A surface that mixes aromatic rings with charged and hydrogen-bonding groups poses a double problem: a binder must cover the nonpolar parts without stranding polar groups away from water. The site studied here, on a GFA family protein from Pseudomonadota, was such a surface.

Target sequence: MPNENGGSGGCLCGGVHYRVDGRLADVGACHCGQCRKTTGHYFAATSCDRSALTFEADETLAWYQSSAGARRGFCSRCGASLFWERNDSGKIDILAGTLDQPTGLKMTNHIYVDDKGDYYDITDGLPQYGQYR

Starting design, a 73-residue minibinder: QSPLERRIDRVIRDIRRLLRDPDRFSEREYRRLMRELSELANELGSWAMGHFLDNFEQESERRVREIRRRRQQ

This is the structural model for those sequences.
Amino acid sequence: MPNENGGSGGCLCGGVHYRVDGRLADVGACHCGQCRKTTGHYFAATSCDRSALTFEADETLAWYQSSAGARRGFCSRCGASLFWERNDSGKIDILAGTLDQPTGLKMTNHIYVDDKGDYYDITDGLPQYGQYR
Amino acid sequence: QSPLERRIDRVIRDIRRLLRDPDRFSEREYRRLMRELSELANELGSWAMGHFLDNFEQESERRVREIRRRRQQ
Repeated sequence: MPNENGGSGGCLCGGVHYRVDGRLADVGACHCGQCRKTTGHYFAATSCDRSALTFEADETLAWYQSSAGARRGFCSRCGASLFWERNDSGKIDILAGTLDQPTGLKMTNHIYVDDKGDYYDITDGLPQYGQYR
Repeated sequence: QSPLERRIDRVIRDIRRLLRDPDRFSEREYRRLMRELSELANELGSWAMGHFLDNFEQESERRVREIRRRRQQ
């Protein structure tokens, strides 16, 4: 179920601290190679309107442009993977593990399972897509 | 499958066809198609499509670099 009230979160060291004032979507999981390399496992994220996200601290926030149209946000001091966004989409993904608990969120599906790491199985019964559908 | 999703699929196929043949590759057409794809994907608003596009764009740019290298030979 989507969280209509938002929440707050940040990286491990405190160099990035954010707040969302608005709806947080259900958590989606992406198992693609980029997501594996940037997180060390797989990418599990909620989404919100970019305009709902504000920063209380962003001193250590850095960005990596992963393709012409997308970038990934992380903490340059502690290494926490925090965000993914498409350029000019008005939306941003937030890694669910960086939110302060309780999140009120649930995972609902898996994409890119064809590229999944070979060291685990997905057993939660949620929809799985080889790539994006 | 929605009409918007069918348009997206067609543009993806057109980009792949353009990237297949270095002798017929047009930089201008590639940029036009990638721009159209990005606009359609933003209109669709699909989370999964956004992640697909990140991967597709990275792979496509790698192929374009290969095409440019071949043309310099």

Nothing was measured experimentally; all structures and binding effects were computational predictions. The binder initially met the target mainly through its third helix.

Round 1 tried G50L in that helix, where glycine only grazed the target's Trp84 and Arg86. In the computational screen, the substitution was predicted to strengthen binding. Leucine packed against both residues, probably filling space that glycine had left empty. It was carried forward.

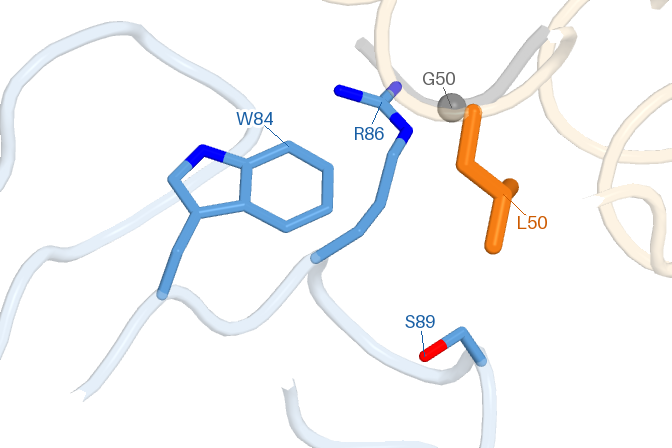
G50L beside target Trp84, Arg86 and Ser89, with the old side chain gray, the new one orange and target residues blue. Only one of the repeated predictions is pictured each time, with dashes for its possible hydrogen bonds; a bond that most other predictions lack is treated as absent in the text.

Round 2 made W47F in helix 3. Tryptophan had rested on the target's Gly28, Ala29 and Ile111 and hydrogen-bonded to Asp93. The variant's computed affinity improved over the best design so far. Phenylalanine gave up the hydrogen bond but kept that packing and added target Cys30, Phe43 and Asp93, suggesting that the smaller ring seated more snugly. G50L/W47F became the best design so far.

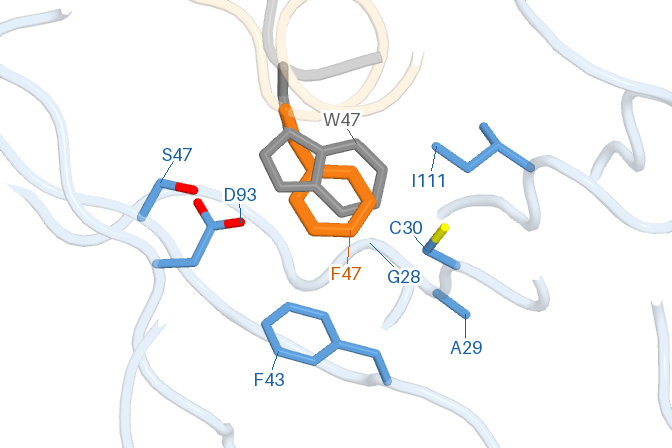
W47F among target Gly28, Ala29, Cys30, Phe43, Asp93 and Ile111.

Round 3 tested S38I in helix 2, where serine brushed the target's Arg86. Following this substitution, the target was expected to be bound about as well as before. Isoleucine also scarcely reached Arg86, apparently too distant to pack, and was not kept.

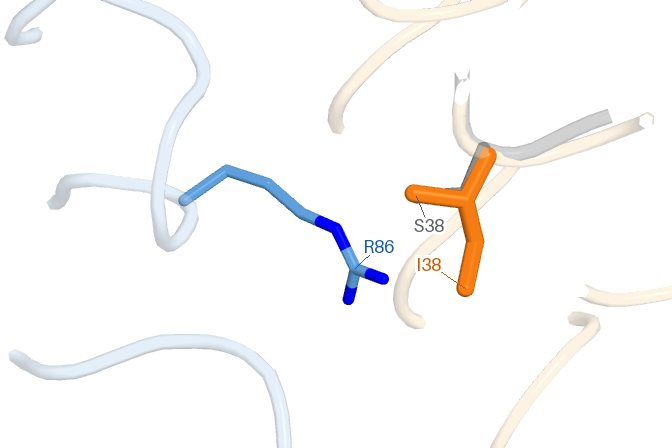
S38I near target Arg86.

Round 4 introduced L44Y at a helix 2 leucine that just reached the target's Tyr132. The predicted binding outcome, against the best design so far, was a wash. Tyrosine found no lasting partner on the target, so its ring presumably added little. Leucine stayed.

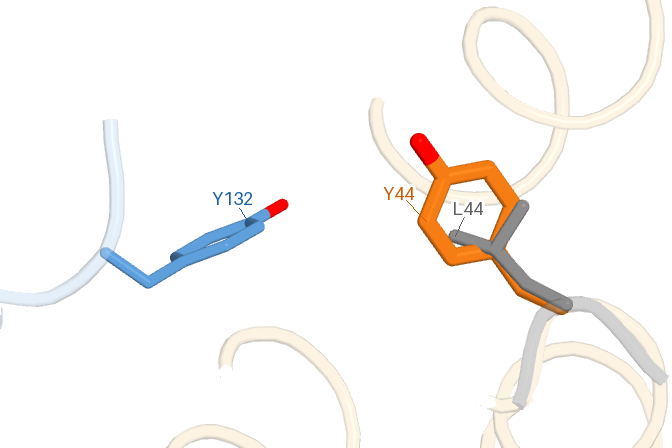
L44Y near target Tyr132.

Round 5 made E39Q at a helix 2 glutamate with no persistent target contact. The substitution was predicted to leave binding essentially unchanged. Glutamine made no such contact either, suggesting that this charge mattered little to the interface, and it was set aside.

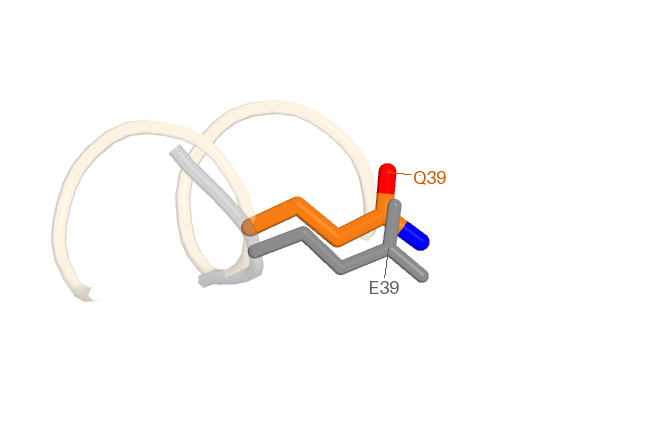
E39Q, with no target residue close enough to draw.

Round 6 tried F52E in helix 3, where phenylalanine lay against the target's Tyr112 and Tyr132. Modelled affinity declined relative to the best design so far. Glutamate still touched both tyrosines, but a carboxylate is costly to strip of water and probably suited their rings poorly.

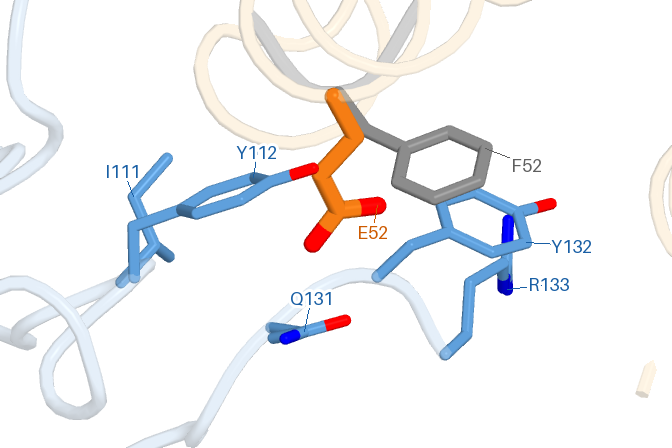
F52E with target Ile111, Tyr112 and Tyr132.

Round 7 tested L53D at a helix 3 leucine that leaned on the target's Arg86. Following this substitution, the target was expected to be bound far worse. Aspartate formed a salt bridge with Arg86, but contacts shifted elsewhere: helix 1 gained some, while binder Asn42 and Asn55 lost target Ser89 and Cys32, respectively. The charge pair apparently could not replace nonpolar packing along the arginine.

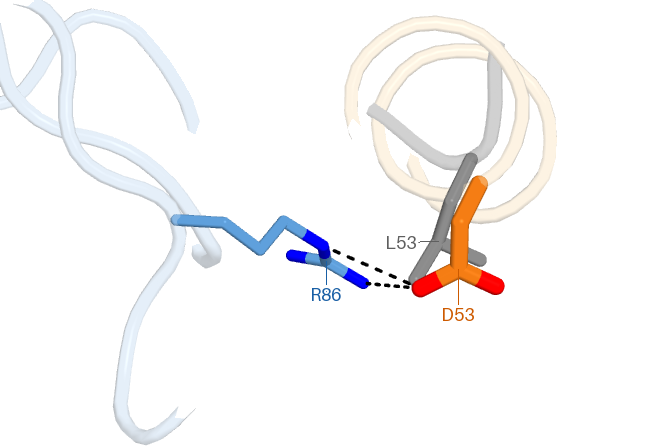
L53D beside target Arg86.

Round 8 made F52M, again replacing the ring that met the target's Tyr112 and Tyr132. The predicted outcome was a draw with the best design so far. Methionine packed only on Tyr132, suggesting that a flexible hydrophobic chain could suffice. Phenylalanine was retained.

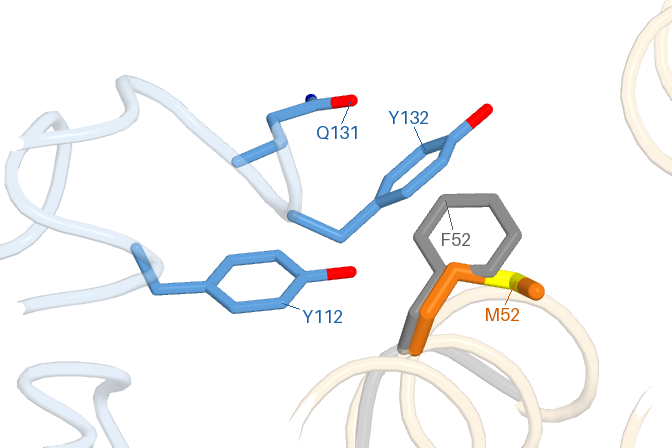
F52M with target Tyr112, Gln131 and Tyr132.

Round 9 introduced N42E in helix 2. Asparagine had touched the target's Ser89 and hydrogen-bonded to its Asp88 backbone. The screen predicted about the same binding. Glutamate traded those contacts for a salt bridge with target Arg86, plausibly an even exchange, and was not adopted.

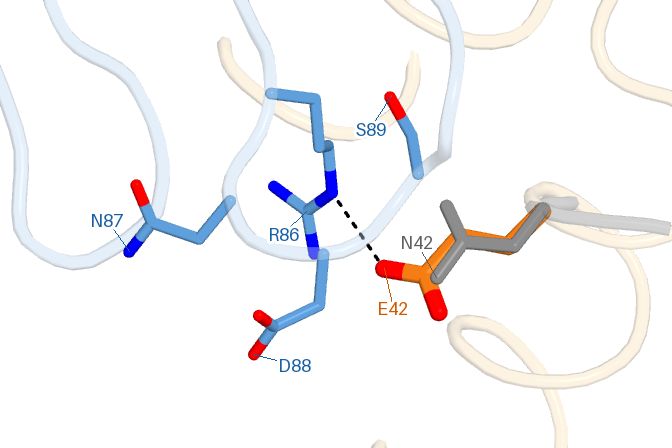
N42E beside target Arg86, Asn87, Asp88 and Ser89.

Round 10 tried E59S in helix 3, where glutamate skimmed the target's Gln131. Computed affinity was on par with the best design so far. Serine had no stable target contact, but there had probably been little to lose. Glutamate stayed.

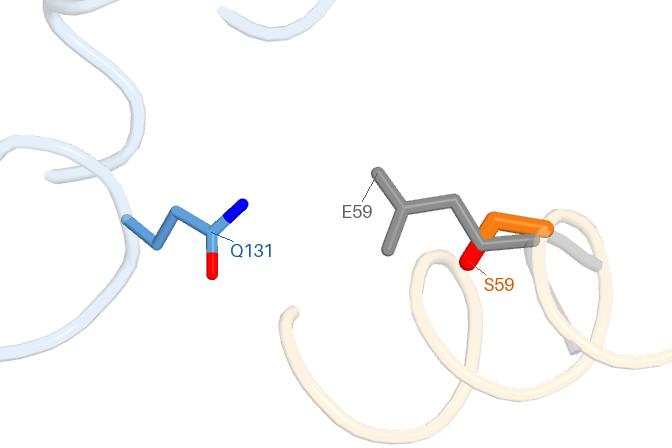
E59S near target Gln131.

Round 11 tested F47I, removing the ring that covered the target's Gly28, Ala29, Cys30, Phe43, Asp93 and Ile111. Afterwards, the target was expected to be bound about equally well. Isoleucine packed on target Thr46, Ser47 and Asp93, so a different patch may have compensated. The design kept phenylalanine.

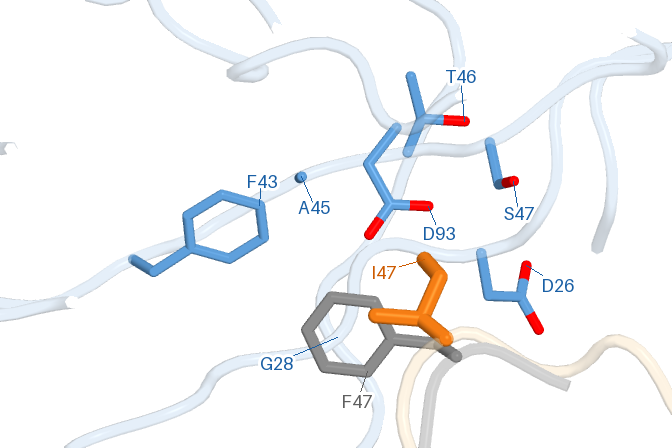
F47I among target Gly28, Phe43, Thr46, Ser47 and Asp93.

Round 12 made L50V, shortening a leucine that by then contacted the target's Trp84, Ser89 and Lys91. The predicted binding outcome, against the best design so far, was a loss. Valine touched target Trp84 and Arg86, and binder Asp54 lost its salt bridge to that arginine. Leucine's advantage over both valine and glycine may have reflected its longer reach and greater preference for a helix.

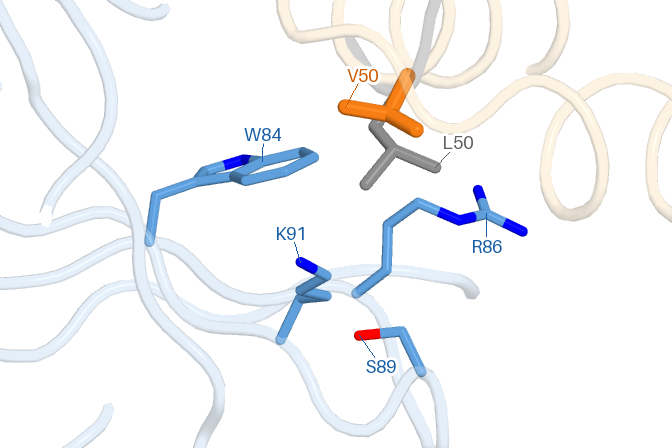
L50V with target Trp84, Arg86, Ser89 and Lys91.

Round 13 introduced L53Q at the leucine resting on the target's Arg86. The substitution was predicted to weaken binding greatly. The variant could not be placed reliably on the target, so no contacts could explain the result. Together with L53D, it suggested a need for nonpolar character here.

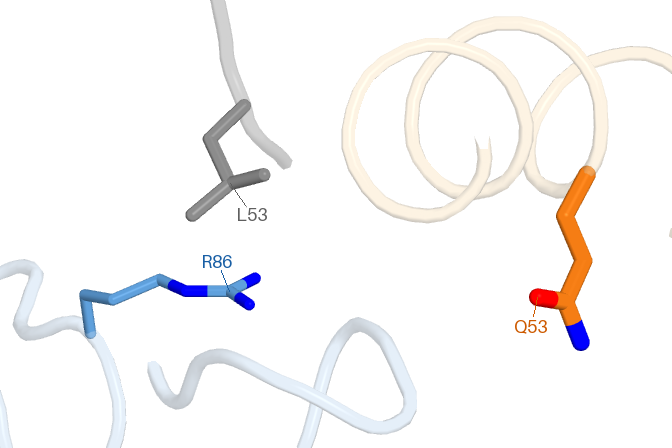
L53Q laid onto the earlier design's pose, beside target Arg86.

Round 14 tried N55D in helix 3, where asparagine sat against the target's Cys32 and Tyr112. Modelled affinity roughly matched the best design so far. Aspartate lost Cys32 but still packed on Tyr112 and gained a hydrogen bond to it, perhaps balancing the loss. Asparagine remained.

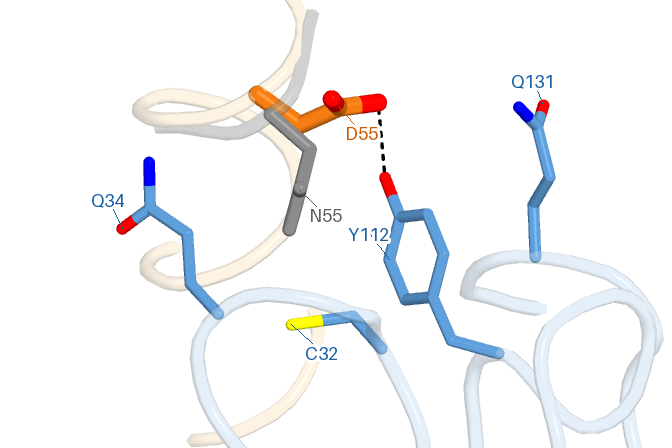
N55D with target Cys32, Gln34, Tyr112 and Gln131.

Round 15 tested F52Q at the ring touching the target's Tyr112 and Tyr132. Following this substitution, the target was expected to be bound less well. Glutamine kept only Tyr132, as the similarly sized methionine had, so polarity was a likelier cause than the missing contact.

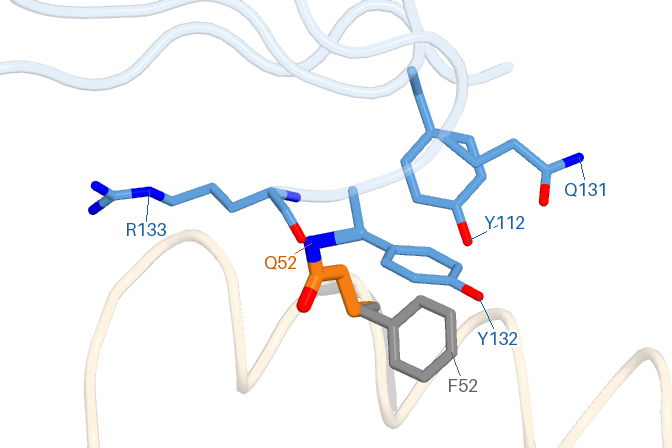
F52Q with target Tyr112, Gln131, Tyr132 and Arg133.

Round 16 made D54E in helix 3. Aspartate had hydrogen-bonded to the target's Gln34 and Ser67, packed against Trp84 and formed a salt bridge with Arg86. The predicted outcome was a loss of binding strength. Glutamate hydrogen-bonded to target Ser66, Ser67 and Trp84 and paired with Arg72 instead. The extra methylene seemingly moved the same charge into a less favorable network.

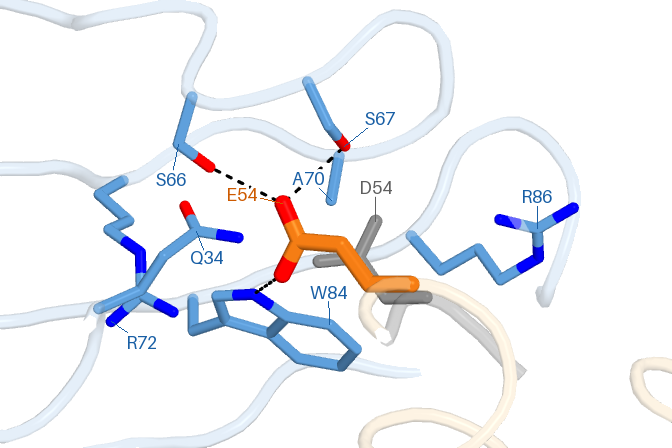
D54E among target Gln34, Ser66, Ser67, Arg72, Trp84 and Arg86.

Round 17 introduced D54F at the same aspartate, with its polar links to target Gln34, Ser67 and Arg86. The screen predicted much weaker binding. Phenylalanine packed against target Gln34, Ser66, Ser67, Ala70 and Trp84, but probably covered polar groups without satisfying them.

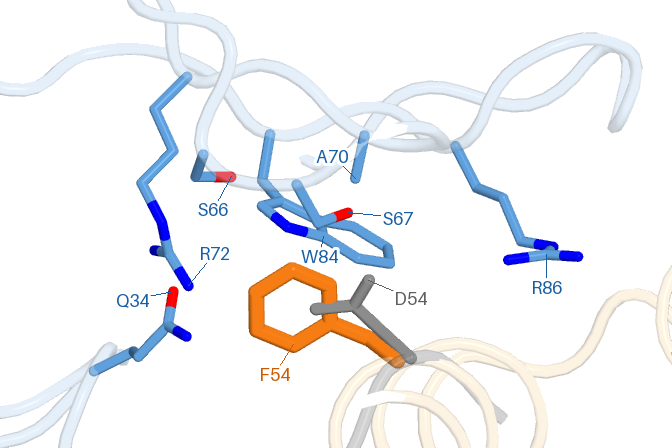
D54F among target Gln34, Ser66, Ser67, Ala70, Trp84 and Arg86.

Round 18 tried R16A in helix 1, where arginine made glancing contact with the target's Gln131. Computed affinity was level with the best design so far. Alanine did not engage the target, consistent with a peripheral position, and was not kept.

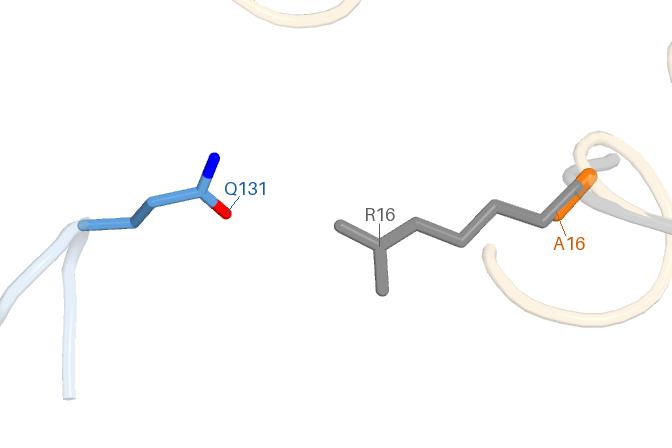
R16A near target Gln131.

The best design overall was G50L/W47F, which had a confidently modelled interface and was predicted to bind better than the starting design.

Final sequence: QSPLERRIDRVIRDIRRLLRDPDRFSEREYRRLMRELSELANELGSFAMLHFLDNFEQESERRVREIRRRRQQ

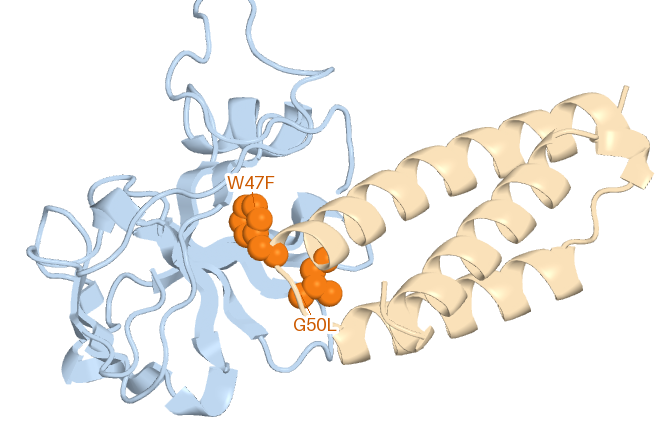
The final complex, with the target pale blue, the binder pale orange and the G50L/W47F side chains as orange spheres.

For this target, the predictions favored an interface carried by helix 3, with hydrophobic side chains beside a precisely placed carboxylate. Binder position 47 did best with phenylalanine or isoleucine, and position 50 with leucine against target Trp84. Position 52 suited phenylalanine or methionine against target Tyr132, and position 53 leucine against target Arg86. Position 54 favored the short aspartate, reaching target Ser67 and Arg86. Binder His51 also sat against target Phe43 and Trp84 and hydrogen-bonded to Asp93, though it was never varied.

The predictions argued against glycine or valine at binder position 50, tryptophan at 47, polar or acidic side chains at 52 and 53, and a longer or aromatic side chain at 54. The substitutions tried around the edge of the interface made little predicted difference.